Substitutions in a minibinder against CbiX

The target was CbiX, a cobalamin biosynthesis protein from Oceanospirillales, possibly represented here by a single domain.

Target sequence: MVNELSANVLLAHGSRDPKWQAPFEAIADTIKKKDEESSDNIKPTRIELSYMELCEPSLDQVCENLAKDGYQMINVYPLFFAAGRHLRIDVPLQLKEIEQKLGIQTKLHRPVGQEESVQAAITQVILKQI

Starting 84-residue minibinder: GGGEEEEEEENQAMARLLIRILRRMKASPGEVSPEIISLALMMAMDLVLDFDISEELREELEELIDELIDIFEEKLEEEEAAAQ

Backbone model:
Amino acid sequence: MVNELSANVLLAHGSRDPKWQAPFEAIADTIKKKDEESSDNIKPTRIELSYMELCEPSLDQVCENLAKDGYQMINVYPLFFAAGRHLRIDVPLQLKEIEQKLGIQTKLHRPVGQEESVQAAITQVILKQI
Amino acid sequence: GGGEEEEEEENQAMARLLIRILRRMKASPGEVSPEIISLALMMAMDLVLDFDISEELREELEELIDELIDIFEEKLEEEEAAAQ
């Protein structure tokens, strides 16, 4: 593989209220900062935040910009608790259209809420409240 | 129909649990990190936007979400100041 460079896209739902974007912007900034601290001797990891609807940047726009920058594989990490209708139906269809339009590959990862470490944190939060 | 009615009741039960958790975080913000608050916000927003719950529960969650975003931003600013 001559080019193994891939990009990472954090996907949030989006909202008309810009206030709702703030936690996701903070998560993205934190990930970028920690990645920069650990990747100073290797090619930097490309990390972008996108929204499914109602605000910018959209998933389409972010993927288009990444393709222009030469990325051939885009890993999509949904900042969701669980796989609702959007992640089971809408996002896969949108990504298929993006792949066909841009000639790239995408991988839709499971919602971050399904990761064992996230579920462990949720469990500890619940245990403190009951 | 068994499956759909059980799913709605599970969504309603999850919404009520999240309301309790968010209220507790609002009442004692010093006991939670911004990282944990953002996780709770992600769960509440997902439930409000992607799942079927009653309008009453949805409105209560939306109000708590707005309030906890303010607390989240305050705590994040406090952590950044303390790290300098």
């Amino acid at each position: 593989m001559v080019n193994e460079l891939s990009a990472n896209v954090l996907l949030a739902h989006g909202s008309r209220d810009p206030k709702w974007q703030a936690p996701f912007e903070a998560i993205a900034d934190t990930i970028k900062k920690k990645d920069e601290e650990s990747s100073d001797n290797i090619k930097p990891t490309r990390i972008e935040l996108s929204y499914m609807e109602l605000c910018e940047p959209s998933l389409d726009q972010v993927c288009e910009n990444l393709a222009k920058d030469g990325y051939q594989m885009i890993n999509v990490y949904p900042l969701f608790f669980a796989a609702g209708r959007h992640l089971r139906i809408d996002v896969p269809l949108q990504l298929k259209e993006i792949e066909q339009k841009l000639g790239i590959q995408t991988k839709l990862h499971r919602p971050v809420g399904q990761e064992e470490s996230v579920q462990a944190a949720i469990t500890q939060v619940i245990l403190k409240q009951i | 129909g068994g499956g759909e009615e059980e799913e709605e009741e599970e969504n309603q039960a999850m919404a009520r649990l999240l309301i309790r958790i968010l209220r507790r975080m609002k009442a004692s913000p010093g006991e939670v990190s911004p990282e944990i608050i953002s996780l709770a916000l992600m769960m509440a927003m997902d439930l409000v936007l992607d799942f079927d719950i009653s309008e009453e529960l949805r409105e209560e969650l939306e109000e708590l979400i707005d309030e906890l975003i303010d607390i989240f931003e305050e705590k994040l600013e406090e952590e950044e100041a303390a790290a300098q």

The site on CbiX comprised a helix bearing K19, W20, P23 and F24, loops including H13 and L79 to A82, and a helical stretch from A121 to Q129. Binder helix 2 lay across the middle, with helix 1 beside target Q129 and helix 3 along target K19 and W20. All structures and outcomes were computed, not measured in experiments. Each mutant was made from, and compared with, the best design so far, called the working design.

Mutant 1. L18I, I36E and D66N greatly improved predicted binding. On binder helix 3, D66 had sat near the like charge of target D17; neutral N66 removed that pairing and kept the hydrogen bonds to target K19 and W20. On helix 2, E36 still touched target V125 and added a salt bridge to target K128. Binder position 18 made no lasting contact either way. Better charge matching probably outweighed losses such as the hydrogen bond from binder D50 to target H86. This became the working design.

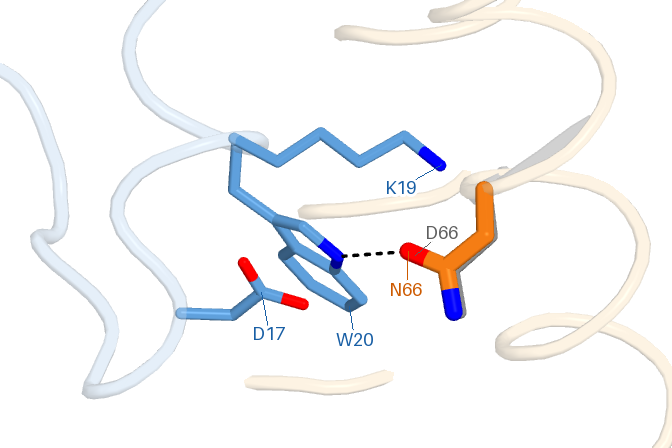
D66N beside target D17, K19 and W20, with the old side chain in gray, the new in orange and target residues in blue. The close-ups each come from a single predicted structure, whose polar contacts are dashed; the discussion ignores those that don't recur across predictions.

Mutant 2. With L41F, V48K and E73M, predicted binding was reduced. On helix 2, F41 and K48 still met target P23 and W20, respectively, while M73 on helix 3 only grazed target A22. Binder L49 lost contact with target W20. A charged lysine may have suited that ring's surroundings less than valine had. The substitutions were dropped.

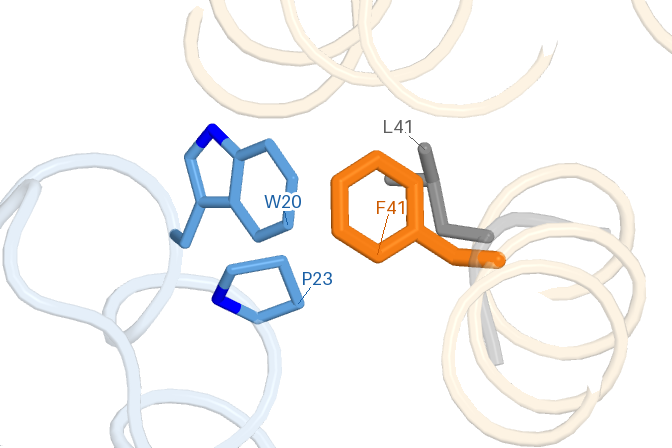
L41F with target W20 and P23.

Mutant 3. M45V, F51E and I65G sharply reduced predicted binding. V45 on helix 2 still reached target W20 and F24, and E51 lost the binder loop's faint contacts. G65 on helix 3 scarcely reached target W20, and binder V48, L49 and E62 lost contact with it, although L41 gained it. Thinner packing around the tryptophan, perhaps with a helix loosened by glycine, was a likely cause. The working design stayed.

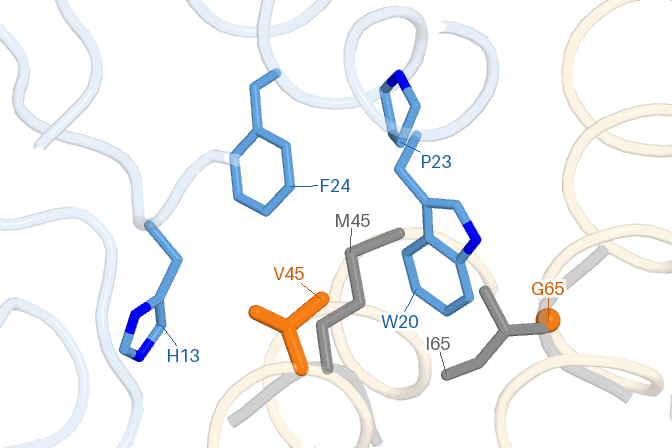
M45V and I65G among target H13, W20, P23 and F24.

Mutant 4. After I21L, L49I and E73L, predicted binding was essentially unchanged. On helix 1, L21 kept target Q129 and traded I126 for V125. On helix 2, I49 kept target H13 but lost W20, while L73 met target A22 as glutamate had. These positions appeared to tolerate such aliphatic replacements, but none was carried forward.

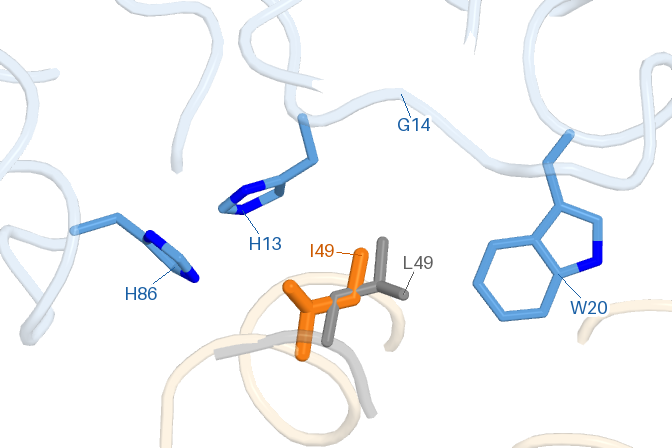
L49I near target H13, G14, W20 and H86.

Mutant 5. The helix 3 substitutions I65L, D70Q and L76H reduced predicted binding. L65 still rested on target W20, and position 76 remained at the fringe of target A26. Neutral Q70, however, gave up the salt bridge to target K19, and binder N66 lost its backbone hydrogen bond to the same lysine. A looser hold on that residue was the most plausible explanation, and the mutant was set aside.

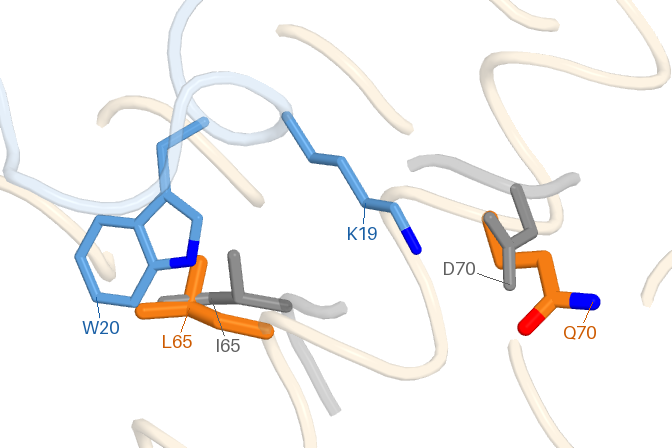
I65L and D70Q beside target K19 and W20.

Mutant 6. For M25F, M43W and L49K, predicted binding was greatly reduced. Yet each gained contact: F25 on helix 1 settled against target Q129, W43 on helix 2 extended to target I126, and K49 hydrogen-bonded to the backbone of target G14. Elsewhere, binder M42 lost target F80, and binder E31 lost its backbone hydrogen bond to target K128. Extra bulk or a partly buried charge may have disturbed the fit. None was kept.

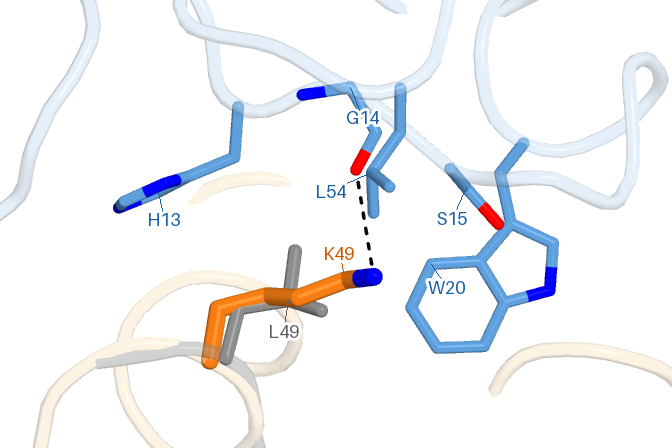
L49K with target H13, G14, S15 and W20.

Mutant 7. L39Y, E62I and I69W reduced predicted binding severely. Previously, L39 on helix 2 had touched target A121, while E62 and I69 on helix 3 had lain against target W20. The mutant could not be placed reliably on CbiX, so crowding by the larger aromatic rings remained a guess. It was discarded.

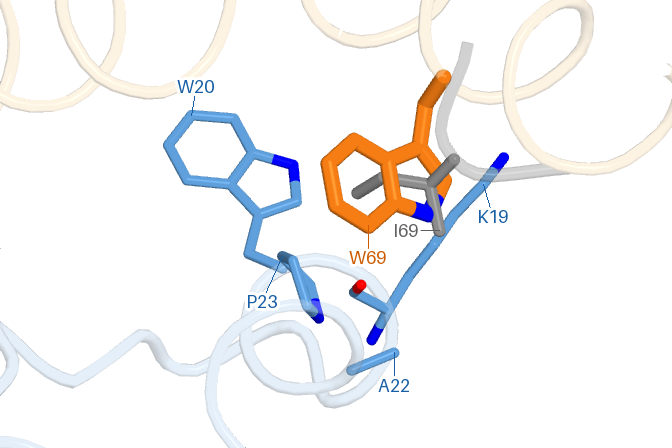
I69W with target K19, W20, A22 and P23.

Mutant 8. L39K, M45D and D70G brought a large reduction in predicted binding. No dependable arrangement of the complex emerged, leaving only the old contacts as clues. Charges replaced helix 2 side chains that had covered target A121, W20 and F24, and glycine removed the partner of target K19. Any of these could have been costly, and the working design was retained.

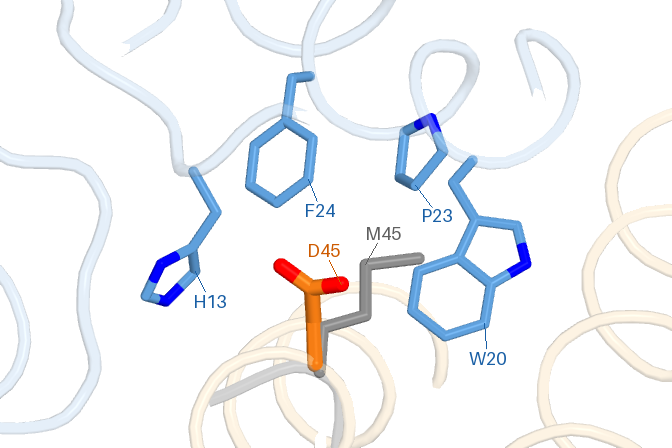
M45D, overlaid on the earlier design's pose, near target H13, W20, P23 and F24.

Mutant 9. When E36F, S38T and I69L were introduced, predicted binding was reduced. T38 on helix 2 made firmer contact with target I27, and L69 reached target P23 as well as K19 and W20. F36 stayed on target V125 but could not form the salt bridge to target K128, which also lost its hydrogen bond with binder E31. The added nonpolar contact apparently did not repay these losses, so nothing was carried forward.

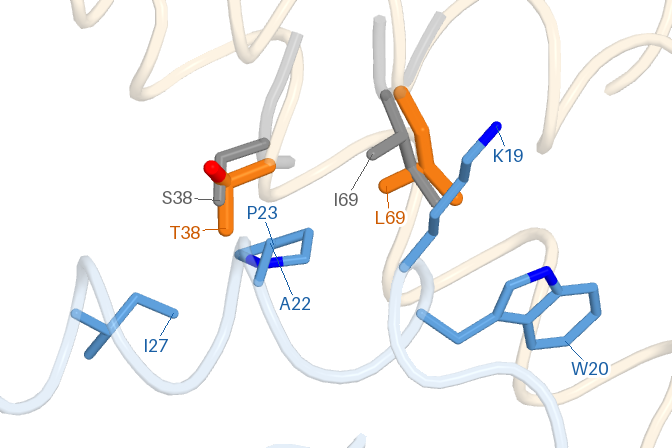
I69L and S38T with target K19, W20, P23 and I27.

Mutant 10. E31I, D50S and I69T left predicted binding much reduced. The backbone hydrogen bond between binder loop position 31 and target K128 survived. At the end of helix 2, the shorter S50 only brushed target H86, and on helix 3, T69 kept target K19 but lost W20. Small polar side chains probably filled these places poorly, though their effects could not be separated. The mutant was dropped.

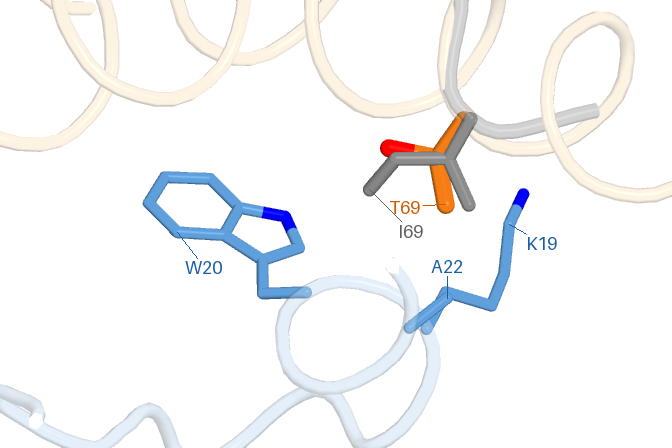
I69T beside target K19, W20 and A22.

Mutant 11. With E31H, M42D and D50S, predicted binding was strongly reduced. M42 on helix 2 had nestled among target L79, F80 and V112, whereas D42 reached only F80. H31 kept the backbone hydrogen bond, and S50 hydrogen-bonded to target H13. A short, charged side chain in a hydrophobic pocket was a likely penalty, although D50S, shared with the previous mutant, may have contributed. The working design stood.

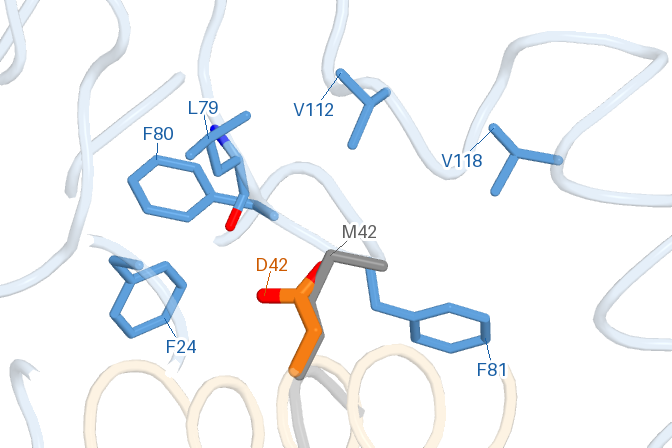
M42D among target F24, L79, F80, F81, V112 and V118.

Mutant 12. M25I, E31R and F72L reduced predicted binding. I25 made closer contact with target Q129, and R31 preserved the backbone bond to target K128. On helix 3, F72 had spanned target P23 and A26, but L72 reached only P23. Losing the broad aromatic ring may have outweighed the gains, and the substitutions were not adopted.

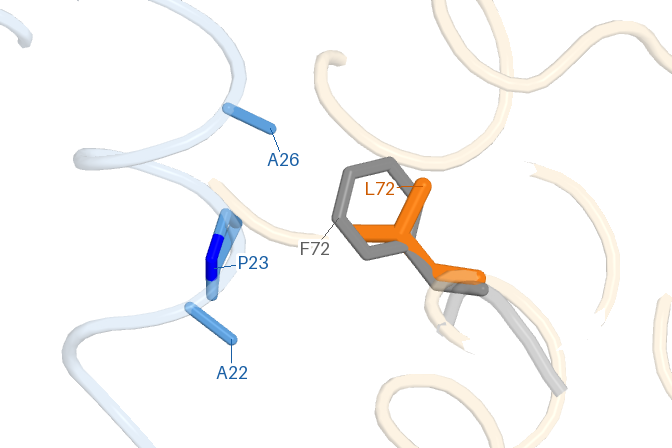
F72L beside target A22, P23 and A26.

Mutant 13. After I21V, A40V and L49H, predicted binding was improved. On helix 2, H49 met target H13 and W20 as leucine had, and V40 just grazed target V125. The smaller V21 lost target I126, but binder L17 picked it up, while binder M25 and L39 gained target Q129 and I122, respectively. The imidazole may have suited its aromatic neighbors, or the helices may have seated more snugly; no substitution could be credited alone. This became the working design.

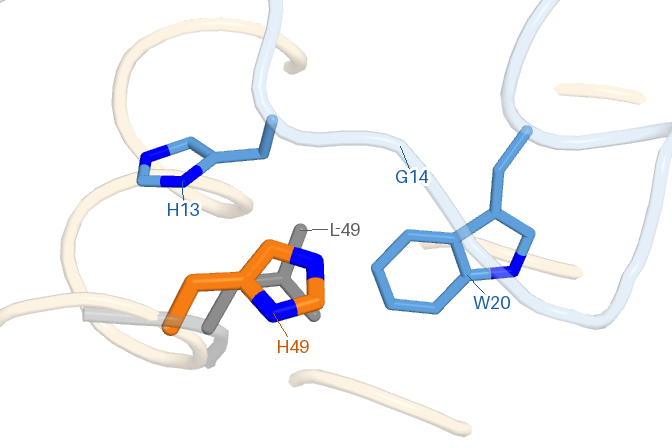
L49H with target H13, G14 and W20.

Mutant 14. R24K, K26R and I65V left predicted binding about the same. On helix 1, K24 reproduced arginine's packing and hydrogen bond to the backbone of target Q129, and position 26 stayed out of contact. V65 still lay against target W20. These conservative exchanges seemed to preserve the relevant chemistry, and the working design remained as it was.

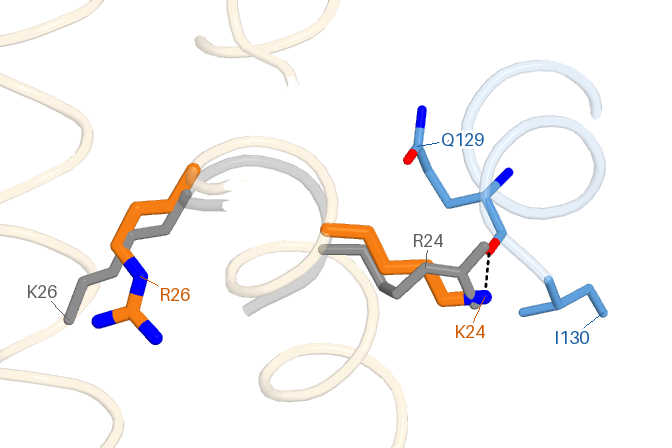
R24K and K26R with target Q129 and I130.

Mutant 15. For E31Q, D46E and I69E, predicted binding was reduced. Q31 kept its backbone bond, and E46 on helix 2 still hydrogen-bonded to the backbone of target F81 and A82. However, binder M42 left target L79, F80 and V112 for P23, and E69 exchanged target W20 for P23. The longer acid at 46 may have shifted helix 2, while a charge at 69 probably suited the tryptophan poorly. None was retained.

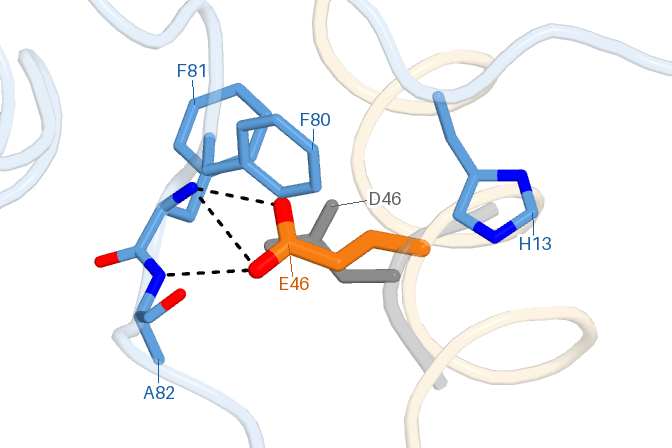
D46E near target H13, F80, F81 and A82.

Mutant 16. D46V, H49Y and N66Y greatly reduced predicted binding. Y49 added a hydrogen bond to target S15, and Y66 bonded to target D17 and W20 while losing K19. V46 still touched target F80 but, lacking a carboxylate, lost the bonds to the backbone of target F81 and A82. That loss was a plausible cause, although the bulky tyrosines could have shared the blame. The mutant was rejected.

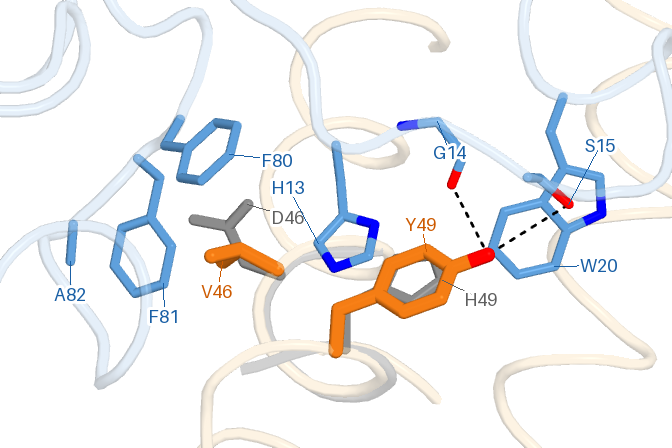
H49Y and D46V with target H13, S15, W20, F80, F81 and A82.

The best design overall was mutant 13, carrying L18I, I21V, I36E, A40V, L49H and D66N. Its predicted binding was greatly improved over the start, and its interface was modelled with confidence.

Final sequence: GGGEEEEEEENQAMARLIIRVLRRMKASPGEVSPEEISLVLMMAMDLVHDFDISEELREELEELINELIDIFEEKLEEEEAAAQ

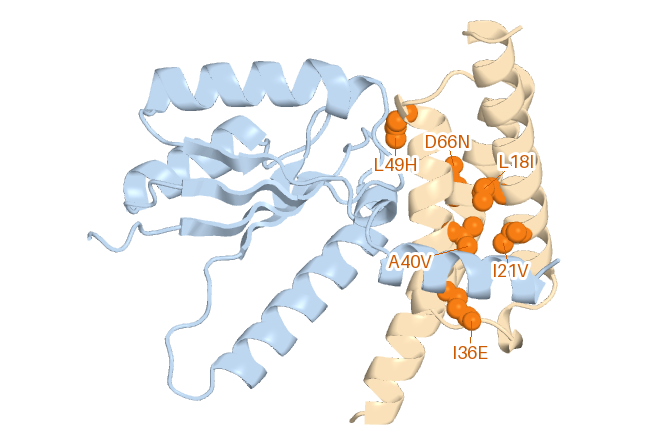
The whole final complex, with the target in pale blue, the binder in pale orange and side chains that differ from the start as orange spheres.

Because substitutions came in groups, the preferences at single positions remained inferences. At the center, the predictions favored hydrophobic side chains at binder 42, 43 and 45, facing target L79 to F81, V112, I122, W20 and F24. They also favored aspartate at binder 46 for the backbone of target F81 and A82, and at 50 beside target H13 and H86. Target W20 was best surrounded by aliphatic residues at binder 48, 65 and 69, histidine or a modest aliphatic residue at 49, and a neutral hydrogen-bonding group at 66.

Toward the edges, the predictions favored acids at binder 36 and 70 to pair with target K128 and K19, phenylalanine at 72 over target P23 and A26, and arginine or lysine at 24 for target Q129. They disfavored designs with an acid beside target D17, charges at binder 42, 45, 48 or 69, a longer or nonpolar replacement for D46, or too little side chain around target W20. Mutants that added large aromatic residues all had reduced predicted binding, even when they gained contacts.